# Minibinder design against a Bacillus DDE domain-containing protein

The target is a DDE domain-containing protein from Bacillus.

Target sequence: MGYFKGKQFKKDIILVAVGYYCRFSLSYRDISEILRERGISVHPTTIMHWVHEYGNLIYQIWKKKNKTSQSSWHLDATYIKVKGVWSYLYRAIYNYGHTLDFQLRKTRDYQAAYAFMKRLVKSFGEPTVLTTDKAPALLCAFKKLRKEGLYKETMHCTVKYRNNLIE

Starting binder sequence: MELEFEGTENVSADIEIVKKGDTYTVYIEFYREEGDEEVLIGEKKIKLTGYTLEEVDKFVPMYLVIAAMSNKEWNEIVKEIL

This is the structural model for those sequences.
């Protein structure tokens, strides 16, 4: 808990900029303009660097305050062939690459997704962020579970990846 | 559009990650659940030039956690750094 001589003023500005970028719909250029209005000349590229460096610092502190199983989960369902039979492997991974759970099921419907997600939260508590693909069954299962009082403090993030867009 | 919400209660994010050349662009739409409907409450576009997919996959959760921090949680962490 020390006194930070000669650095306090600059750290305050940096953290304000990182907060603006991450917690508001502001671009690096918008933030550069806001700071310039207050007499602080900072290029948007510098703000980008601050977000990467100090955003990671903030995140590491946050992770220490929150146990790994309660931070960020990735959940998917992969179609695999087991002894000649095609099945769906549901898998949940937390943000250190460790597997939380997996379950093999014949179907990839709403009931399969619901059962797996309910087992996860009952077994491991609630994550801050749950990341899945955009499968309707997962979306519906999450919404149902939330209405039942589970995953109440969880942001459900759905992700789609695209490569090589032709414009 | 203002992107301001505290915590993750009734919030979801719809994310699309697009690679073009050496740049990943992350498109994020934040929604708040209101009854049986979802209302758009914020948007974010993040460009990551020269990043590998692994680096993008690390950046996105970091960003989402910080975006979702309550004011109390944000202030406590910032005070530790200062």
């Amino acid at each position: 808990m020390g006194y930070f001589k000669g650095k306090q003023f600059k750290k305050d500005i940096i953290l304000v900029a990182v907060g603006y970028y991450c917690r508001f719909s502001l671009s690096y250029r918008d933030i550069s303009e806001i700071l310039r209005e207050r007499g602080i000349s900072v290029h948007p590229t510098t703000i980008m660097h601050w977000v990467h460096e100090y955003g990671n610092l903030i995140y590491q502190i946050w992770k220490k305050k929150n146990k790994t199983s309660q931070s960020s989960w990735h959940l998917d369902a992969t179609y695999i062939k087991v002894k000649g039979v095609w099945s769906y492997l549901y898998r949940a991974i937390y943000n250190y690459g460790h597997t939380l759970d997996f379950q093999l099921r014949k179907t990839r419907d709403y009931q399969a997704a619901y059962a797996f997600m309910k087992r996860l939260v009952k077994s491991f508590g609630e994550p801050t962020v749950l990341t899945t693909d955009k499968a309707p069954a997962l979306l519906c299962a999450f919404k149902k579970l939330r209405k039942e009082g589970l995953y109440k403090e969880t942001m459900h993030c759905t992700v789609k990846y695209r490569n090589n867009l032709i414009e | 559009m203002e992107l301001e919400f505290e915590g993750t209660e009734n919030v979801s994010a719809d994310i699309e990650i697009v690679k073009k050349g050496d740049t990943y662009t992350v498109y994020i739409e934040f929604y708040r659940e209101e009854g049986d409907e979802e209302v758009l409450i914020g948007e974010k576009k993040i460009k990551l030039t020269g990043y590998t997919l692994e680096e993008v996959d690390k950046f996105v959760p970091m960003y989402l956690v910080i975006a979702a921090m309550s004011n109390k949680e944000w202030n406590e962490i910032v005070k530790e750094i200062l």

All structures and outcomes here are computed predictions, with no binding measurements behind them.

Candidate 1. The binder substitutions p.Ile17Tyr + p.Lys20Arg leave the design level with the parent sequence in silico. Like isoleucine, Tyr17 lies against target Val159 and Tyr161. It keeps the backbone hydrogen bond to target Lys160 but loses the one to Arg162. Binder position 20 has no lasting target contact either way. This strand appears to have room for an aromatic ring, but the parent sequence stays.

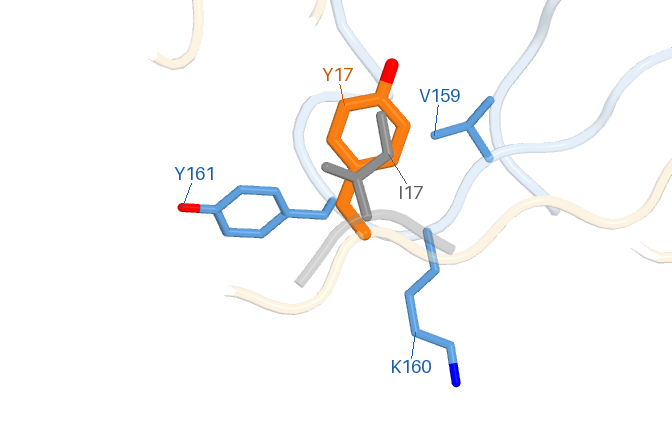
Position 17 in p.Ile17Tyr beside target Val159, Lys160 and Tyr161, with the old side chain gray, the new one orange and target residues blue. Each close-up shows one of several predicted models, with close polar atoms joined by dashes; the description keeps to bonds found in a majority of the models.

Candidate 2. With p.Thr8Asn + p.Ile77Phe, the design underperforms by a wide margin. In a binder loop, Asn8 still touches target Met155 but lacks threonine's hydrogen bond to the Glu153 backbone. In the binder's second helix, Phe77 keeps target Ile58, Ile61 and Trp62 but loses Lys65, while binder Met69 and Ile81 also shed hydrophobic contacts. The ring may unsettle the helix packing, although either substitution could be responsible.

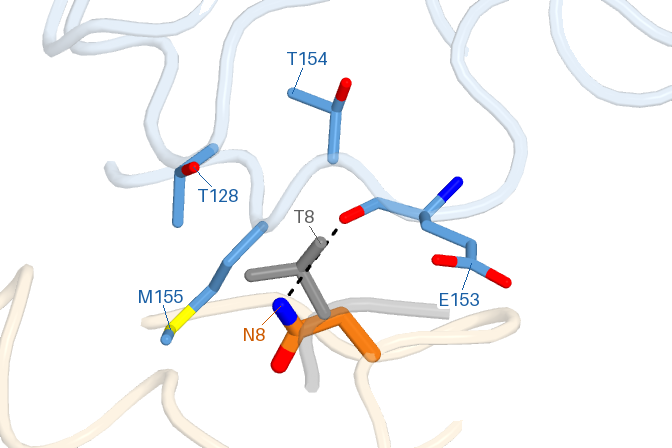
The p.Thr8Asn site with target Thr128, Glu153, Thr154 and Met155.

Candidate 3. The pair p.Glu9Ser + p.Asp14Asn performs about as well as the parent sequence, which is retained. Binder Glu9 only grazes the target, whereas Ser9 hydrogen-bonds to target Glu153 and the Lys152 backbone. On the binder's first strand, Asn14 turns a salt bridge with target Lys134 into a neutral hydrogen bond. The changes may offset each other, or both may matter little.

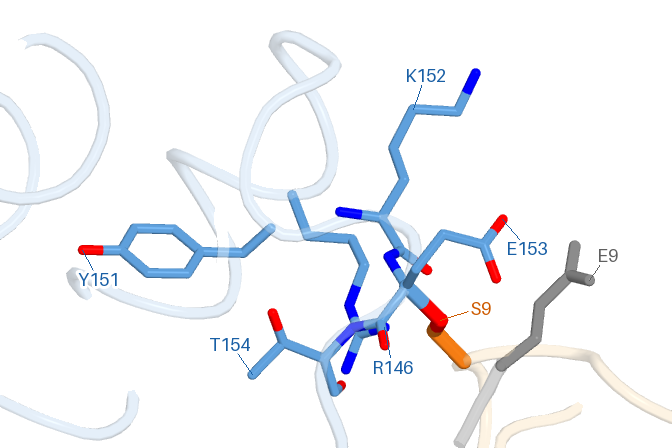
The p.Glu9Ser site with target Arg146, Lys152 and Glu153.

Candidate 4. The design carrying p.Asn10Asp + p.Met69Asn underperforms heavily. Binder position 10 is marginal to the interface in both forms. Met69, in the loop between the binder's helices, packs against target Ile58 and Trp62 and hydrogen-bonds to Arg23 through its backbone. Of these, the shorter, polar Asn69 keeps only Trp62, and binder Ile77 slips off target Ile61 and Lys65. A less securely seated loop and helix are a plausible cause.

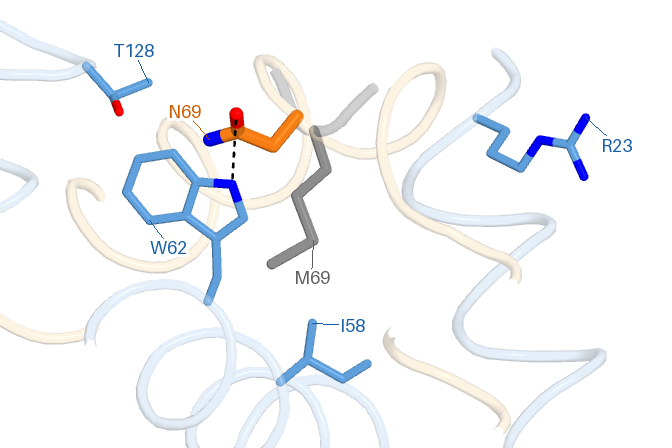
The p.Met69Asn site with target Arg23, Ile58, Trp62 and Thr128.

Candidate 5. For p.Ala13Arg + p.Met69Arg there is no clear change, and the parent sequence stands. Binder Arg13 preserves the backbone pairing with target His156 and Thr158 and reaches Met155, which binder Thr8 and Val11 leave. Binder Arg69 gives up methionine's packing but keeps the backbone bond to target Arg23 and hydrogen-bonds to Thr128. Set beside candidate 4, this suggests that methionine is replaceable if the loop stays anchored.

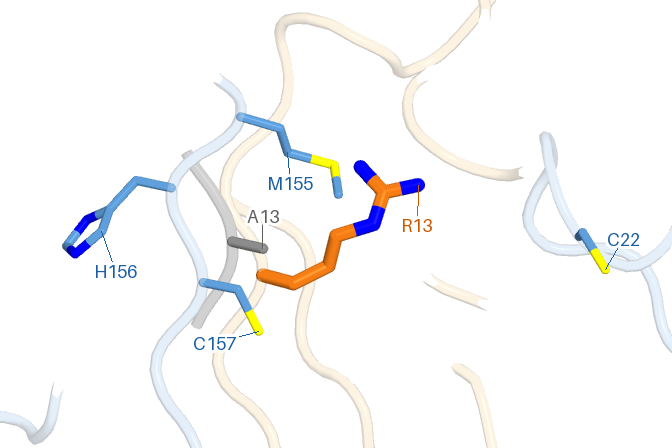
The p.Ala13Arg site with target Met155, His156 and Cys157.

Candidate 6. Introducing p.Glu4Lys + p.Glu9Lys gives a design that outperforms the parent sequence and takes its place. Both are binder loop positions. Lys4 loses glutamate's contact with target Phe24, while Lys9 comes to rest against target Glu153. Binder Val11 gains backbone pairing with target His156, and binder Ile15 reaches Cys157. A positive charge near Glu153 and fuller strand pairing may both help, but neither lysine is tested alone.

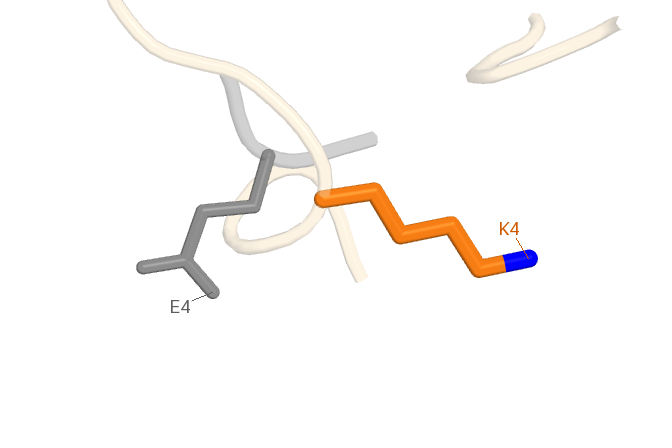
The p.Glu4Lys site, with the old binder overlaid on the new pose and no target residue near enough to draw.

Candidate 7. The combination p.Ala13Lys + p.Asp14Ile underperforms the new parent sequence. Binder Lys13 touches target Met155 but no longer pairs with the His156 and Thr158 backbone, and binder Val11 comes unpaired too. Nonpolar Ile14 cannot maintain the salt bridge to target Lys134. Since arginine at 13 and asparagine at 14 are tolerated, the frayed strand pairing is a likelier explanation than size or charge alone.

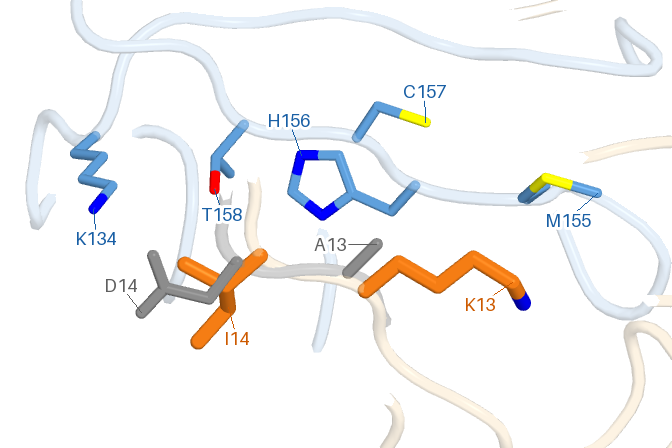
The p.Ala13Lys + p.Asp14Ile sites with target Lys134 and Met155 through Thr158.

Candidate 8. Next, p.Ile17Arg + p.Ile81Val underperforms. Binder Arg17 keeps its backbone bonds but loses target Val159, which both isoleucine and tyrosine cover. Near the end of the second helix, the smaller Val81 retains target Leu15 and Leu57 and adds a backbone bond to Lys11, but falls short of Ile61. Binder Leu53 and Asp57 also let go of target Tyr161. Thinner hydrophobic packing at either site could account for the result.

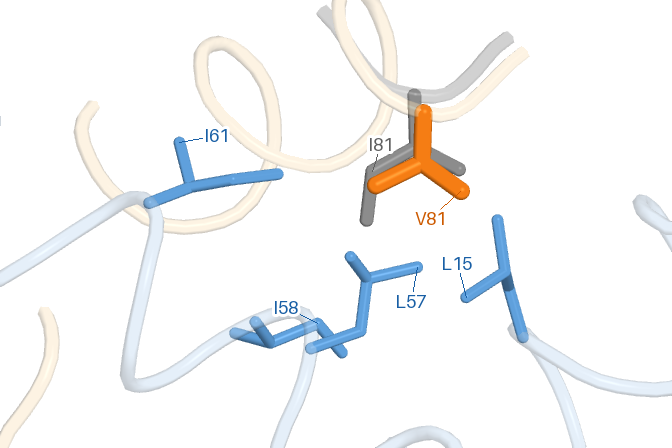
The p.Ile81Val site with target Leu15, Leu57, Ile58 and Ile61.

Candidate 9. Substituting p.Asp57Glu + p.Trp74Phe yields a design that underperforms. In the binder's first helix, Glu57 keeps the hydrogen bond to target Tyr161 and also packs against it. In the second, Phe74 meets the same target Gly19, Arg23 and Ile58 as tryptophan. The smaller ring may fill this space less well, but the contacts offer no clear explanation.

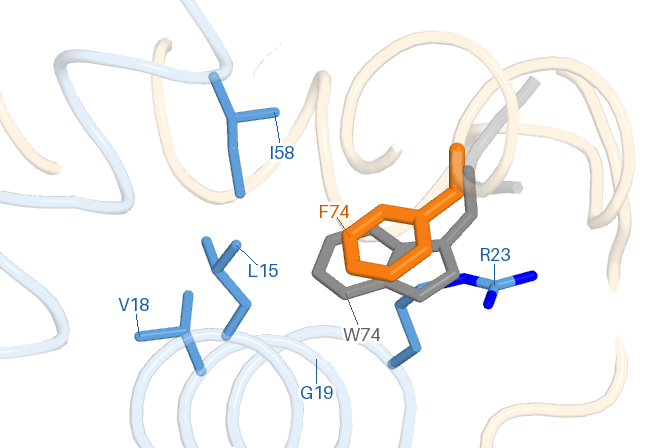
The p.Trp74Phe site with target Leu15, Val18, Gly19, Arg23 and Ile58.

Candidate 10. The parent sequence outperforms p.Ser12Asn + p.Leu64Phe. On the binder's first strand, Asn12 exchanges serine's contact with target His156 for a hydrogen bond to Arg146. In the first helix, Phe64 sits against target Val129, Met155 and Cys157, just as leucine does. The ring adds bulk without new partners and may fit less comfortably, though the contacts do not establish a cause.

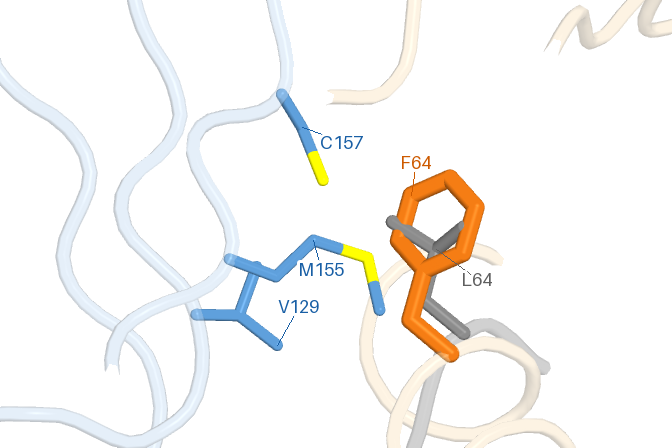
The p.Leu64Phe site with target Val129, Met155 and Cys157.

Candidate 11. With p.Glu2Gln + p.Thr8Glu, the binder underperforms. Its Gln2 touches target Phe24 as glutamate does. Its Glu8, however, leaves the interface, giving up threonine's bond to the target Glu153 backbone and its packing on Met155. Repulsion from Glu153 is a reasonable guess. Both replacements of Thr8 accompany a decline, although candidate 5 loses the same contacts without a net cost.

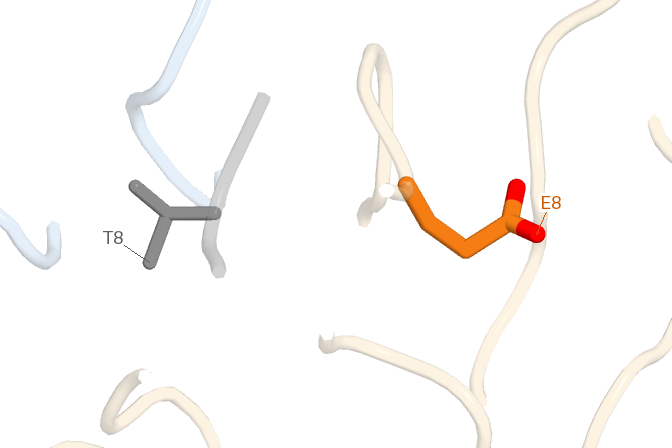
The p.Thr8Glu site, with the old binder overlaid on the new pose and no target residue within drawing range.

Candidate 12. The pair p.Pro61Asp + p.Val65Ile outperforms the parent sequence and is carried forward. Both lie in the binder's first helix. Pro61 hardly reaches the target, whereas Asp61 hydrogen-bonds to target Tyr59 and Ser72 and packs against Tyr59 and His74. Ile65 keeps valine's contacts with target Tyr59 and Trp62, and its extra carbon extends to Ser72 and Val129. New polar bonds and fuller packing probably outweigh the loss of binder Val11's strand pairing, though each substitution's share is unknown.

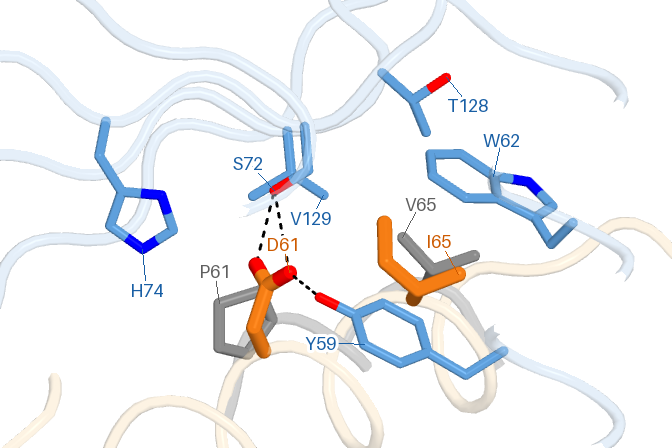
The p.Pro61Asp + p.Val65Ile sites with target Tyr59, Trp62, Ser72, His74 and Val129.

Candidate 13. The design with p.Asp14Glu + p.Val78Ile roughly matches the parent sequence, which remains in place. Binder Glu14 keeps the negative charge but loses the salt bridge to target Lys134. In the second helix, Ile78 packs against target Leu15 and Ile58, where valine only brushes Leu15. Either the added packing compensates or the salt bridge contributes little, and candidate 3 also suggests that it is dispensable.

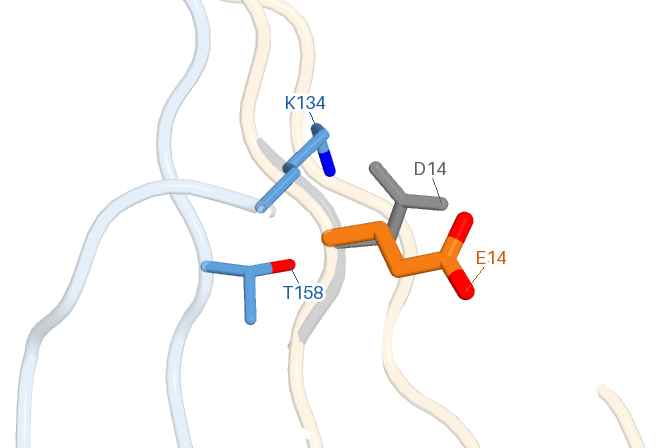
The p.Asp14Glu site with target Lys134 and Thr158.

Candidate 14. Combining p.Lys4Arg + p.Glu16Lys produces a design that underperforms. Binder Lys4 touches target Phe24 in the current parent sequence, and Arg4 does so too but brings its charge close to target Arg23. On the first strand, Lys16 abandons glutamate's salt bridge and packing with target Arg162 and scarcely meets Lys160 or Arg162. Both put positive charge beside basic target residues, so repulsion may contribute at either site.

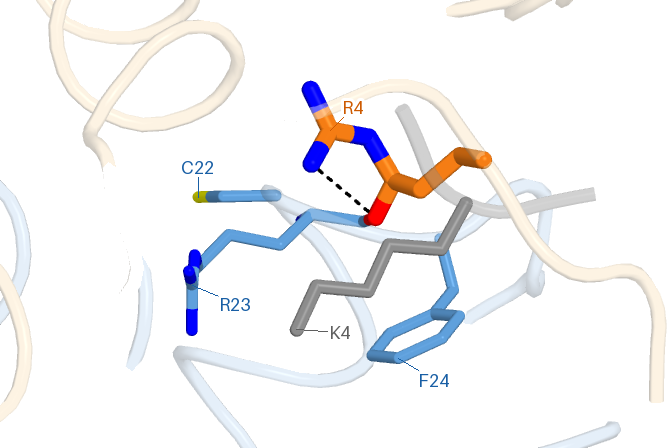
The p.Lys4Arg site with target Cys22, Arg23 and Phe24.

Candidate 15. Here p.Leu53Val + p.Phe59Leu underperforms the parent sequence. Both shrink side chains in the binder's first helix. Val53 still reaches target Tyr161, but Leu59 loses the phenyl ring's packing on target Val51 and keeps only a glancing contact with His52. The reduced cover over this target helix is the more evident suspect.

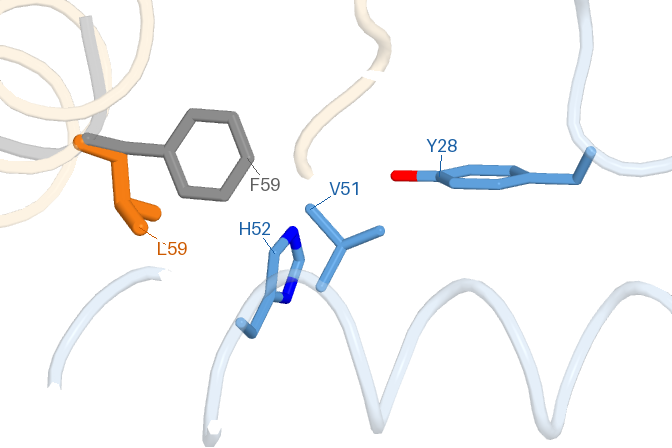
The p.Phe59Leu site with target Tyr28, Val51 and His52.

Candidate 16. The substitutions p.Met1Gly + p.Met62Ser make the design underperform sharply. At the binder's N-terminus, Gly1 has no side chain to lay against target Phe24 and Leu26. Binder Met62 spans target Gly55, Asn56 and Tyr59, while Ser62 reaches only Tyr59, and the neighbouring binder Phe59 and Asp61 lose packing as well. Long nonpolar side chains suit such surfaces, and removing either methionine may leave a costly gap.

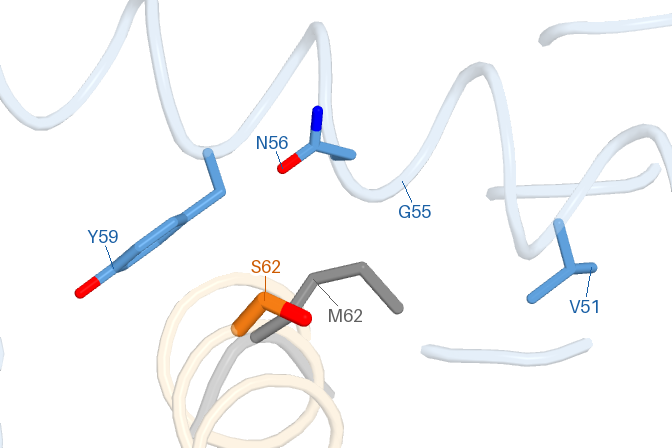
The p.Met62Ser site with target Val51, Gly55, Asn56 and Tyr59.

Candidate 17. The design bearing p.Glu43Gln + p.Ile65Phe underperforms by a large margin. On the binder's third strand, Gln43 retains the backbone bond to target Ser25. Binder Phe65 stays on target Tyr59 and Trp62 but trades Ser72 and Val129 for Thr128, and binder Asp61 stops packing against Tyr59. The rigid ring probably fits poorly in a space that accommodates valine or isoleucine.

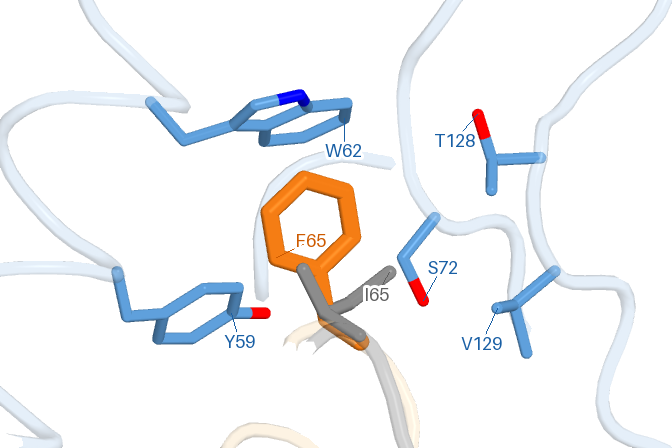
The p.Ile65Phe site with target Tyr59, Trp62, Ser72, Thr128 and Val129.

The best design overall is candidate 12, which carries p.Glu4Lys + p.Glu9Lys + p.Pro61Asp + p.Val65Ile. It far outperforms the starting binder in silico, and its interface is predicted with confidence.

Final binder sequence: MELKFEGTKNVSADIEIVKKGDTYTVYIEFYREEGDEEVLIGEKKIKLTGYTLEEVDKFVDMYLIIAAMSNKEWNEIVKEIL

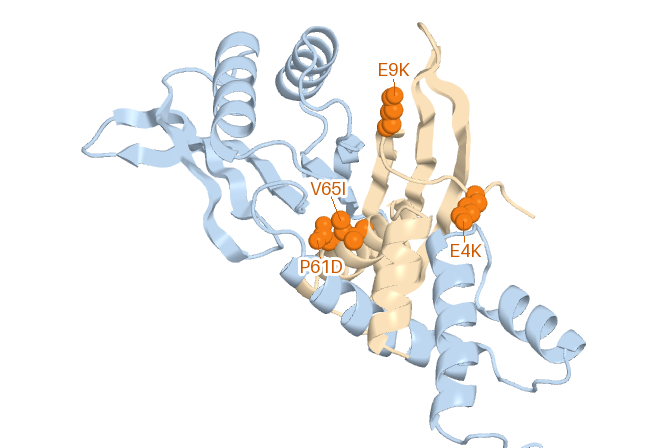
The final complex, with the target pale blue, the binder pale orange and side chains that differ from the start as orange spheres.

The predictions favor a binder that pairs a strand with the target's His156 to Asn164 stretch and packs helices against its helical surface. Binder residues 13, 15, 17 and 19 supply the backbone pairing. Beside them, the favored side chains are a hydrophobic one at 17 over target Val159, glutamate at 16 facing Arg162, and threonine at 8 and lysine at 9 near Glu153.

In the binder's first helix, the models favor aspartate at 61 to bond with target Tyr59 and Ser72, together with isoleucine at 65 between Trp62 and Val129. Phe59, Met62 and Leu64 complete that nonpolar face. The following loop is anchored to target Arg23, and binder Trp74, Ile77 and Ile81 cover the surface around target Leu15, Ile58 and Ile61.

Because the substitutions come in pairs, the cautions for single positions are inferences. The predictions argue against phenylalanine at binder positions 64, 65 and 77, smaller side chains at 1, 59, 62, 74 and 81, positive charge pressed against target Arg23 or Arg162, and changes that fray the strand pairing.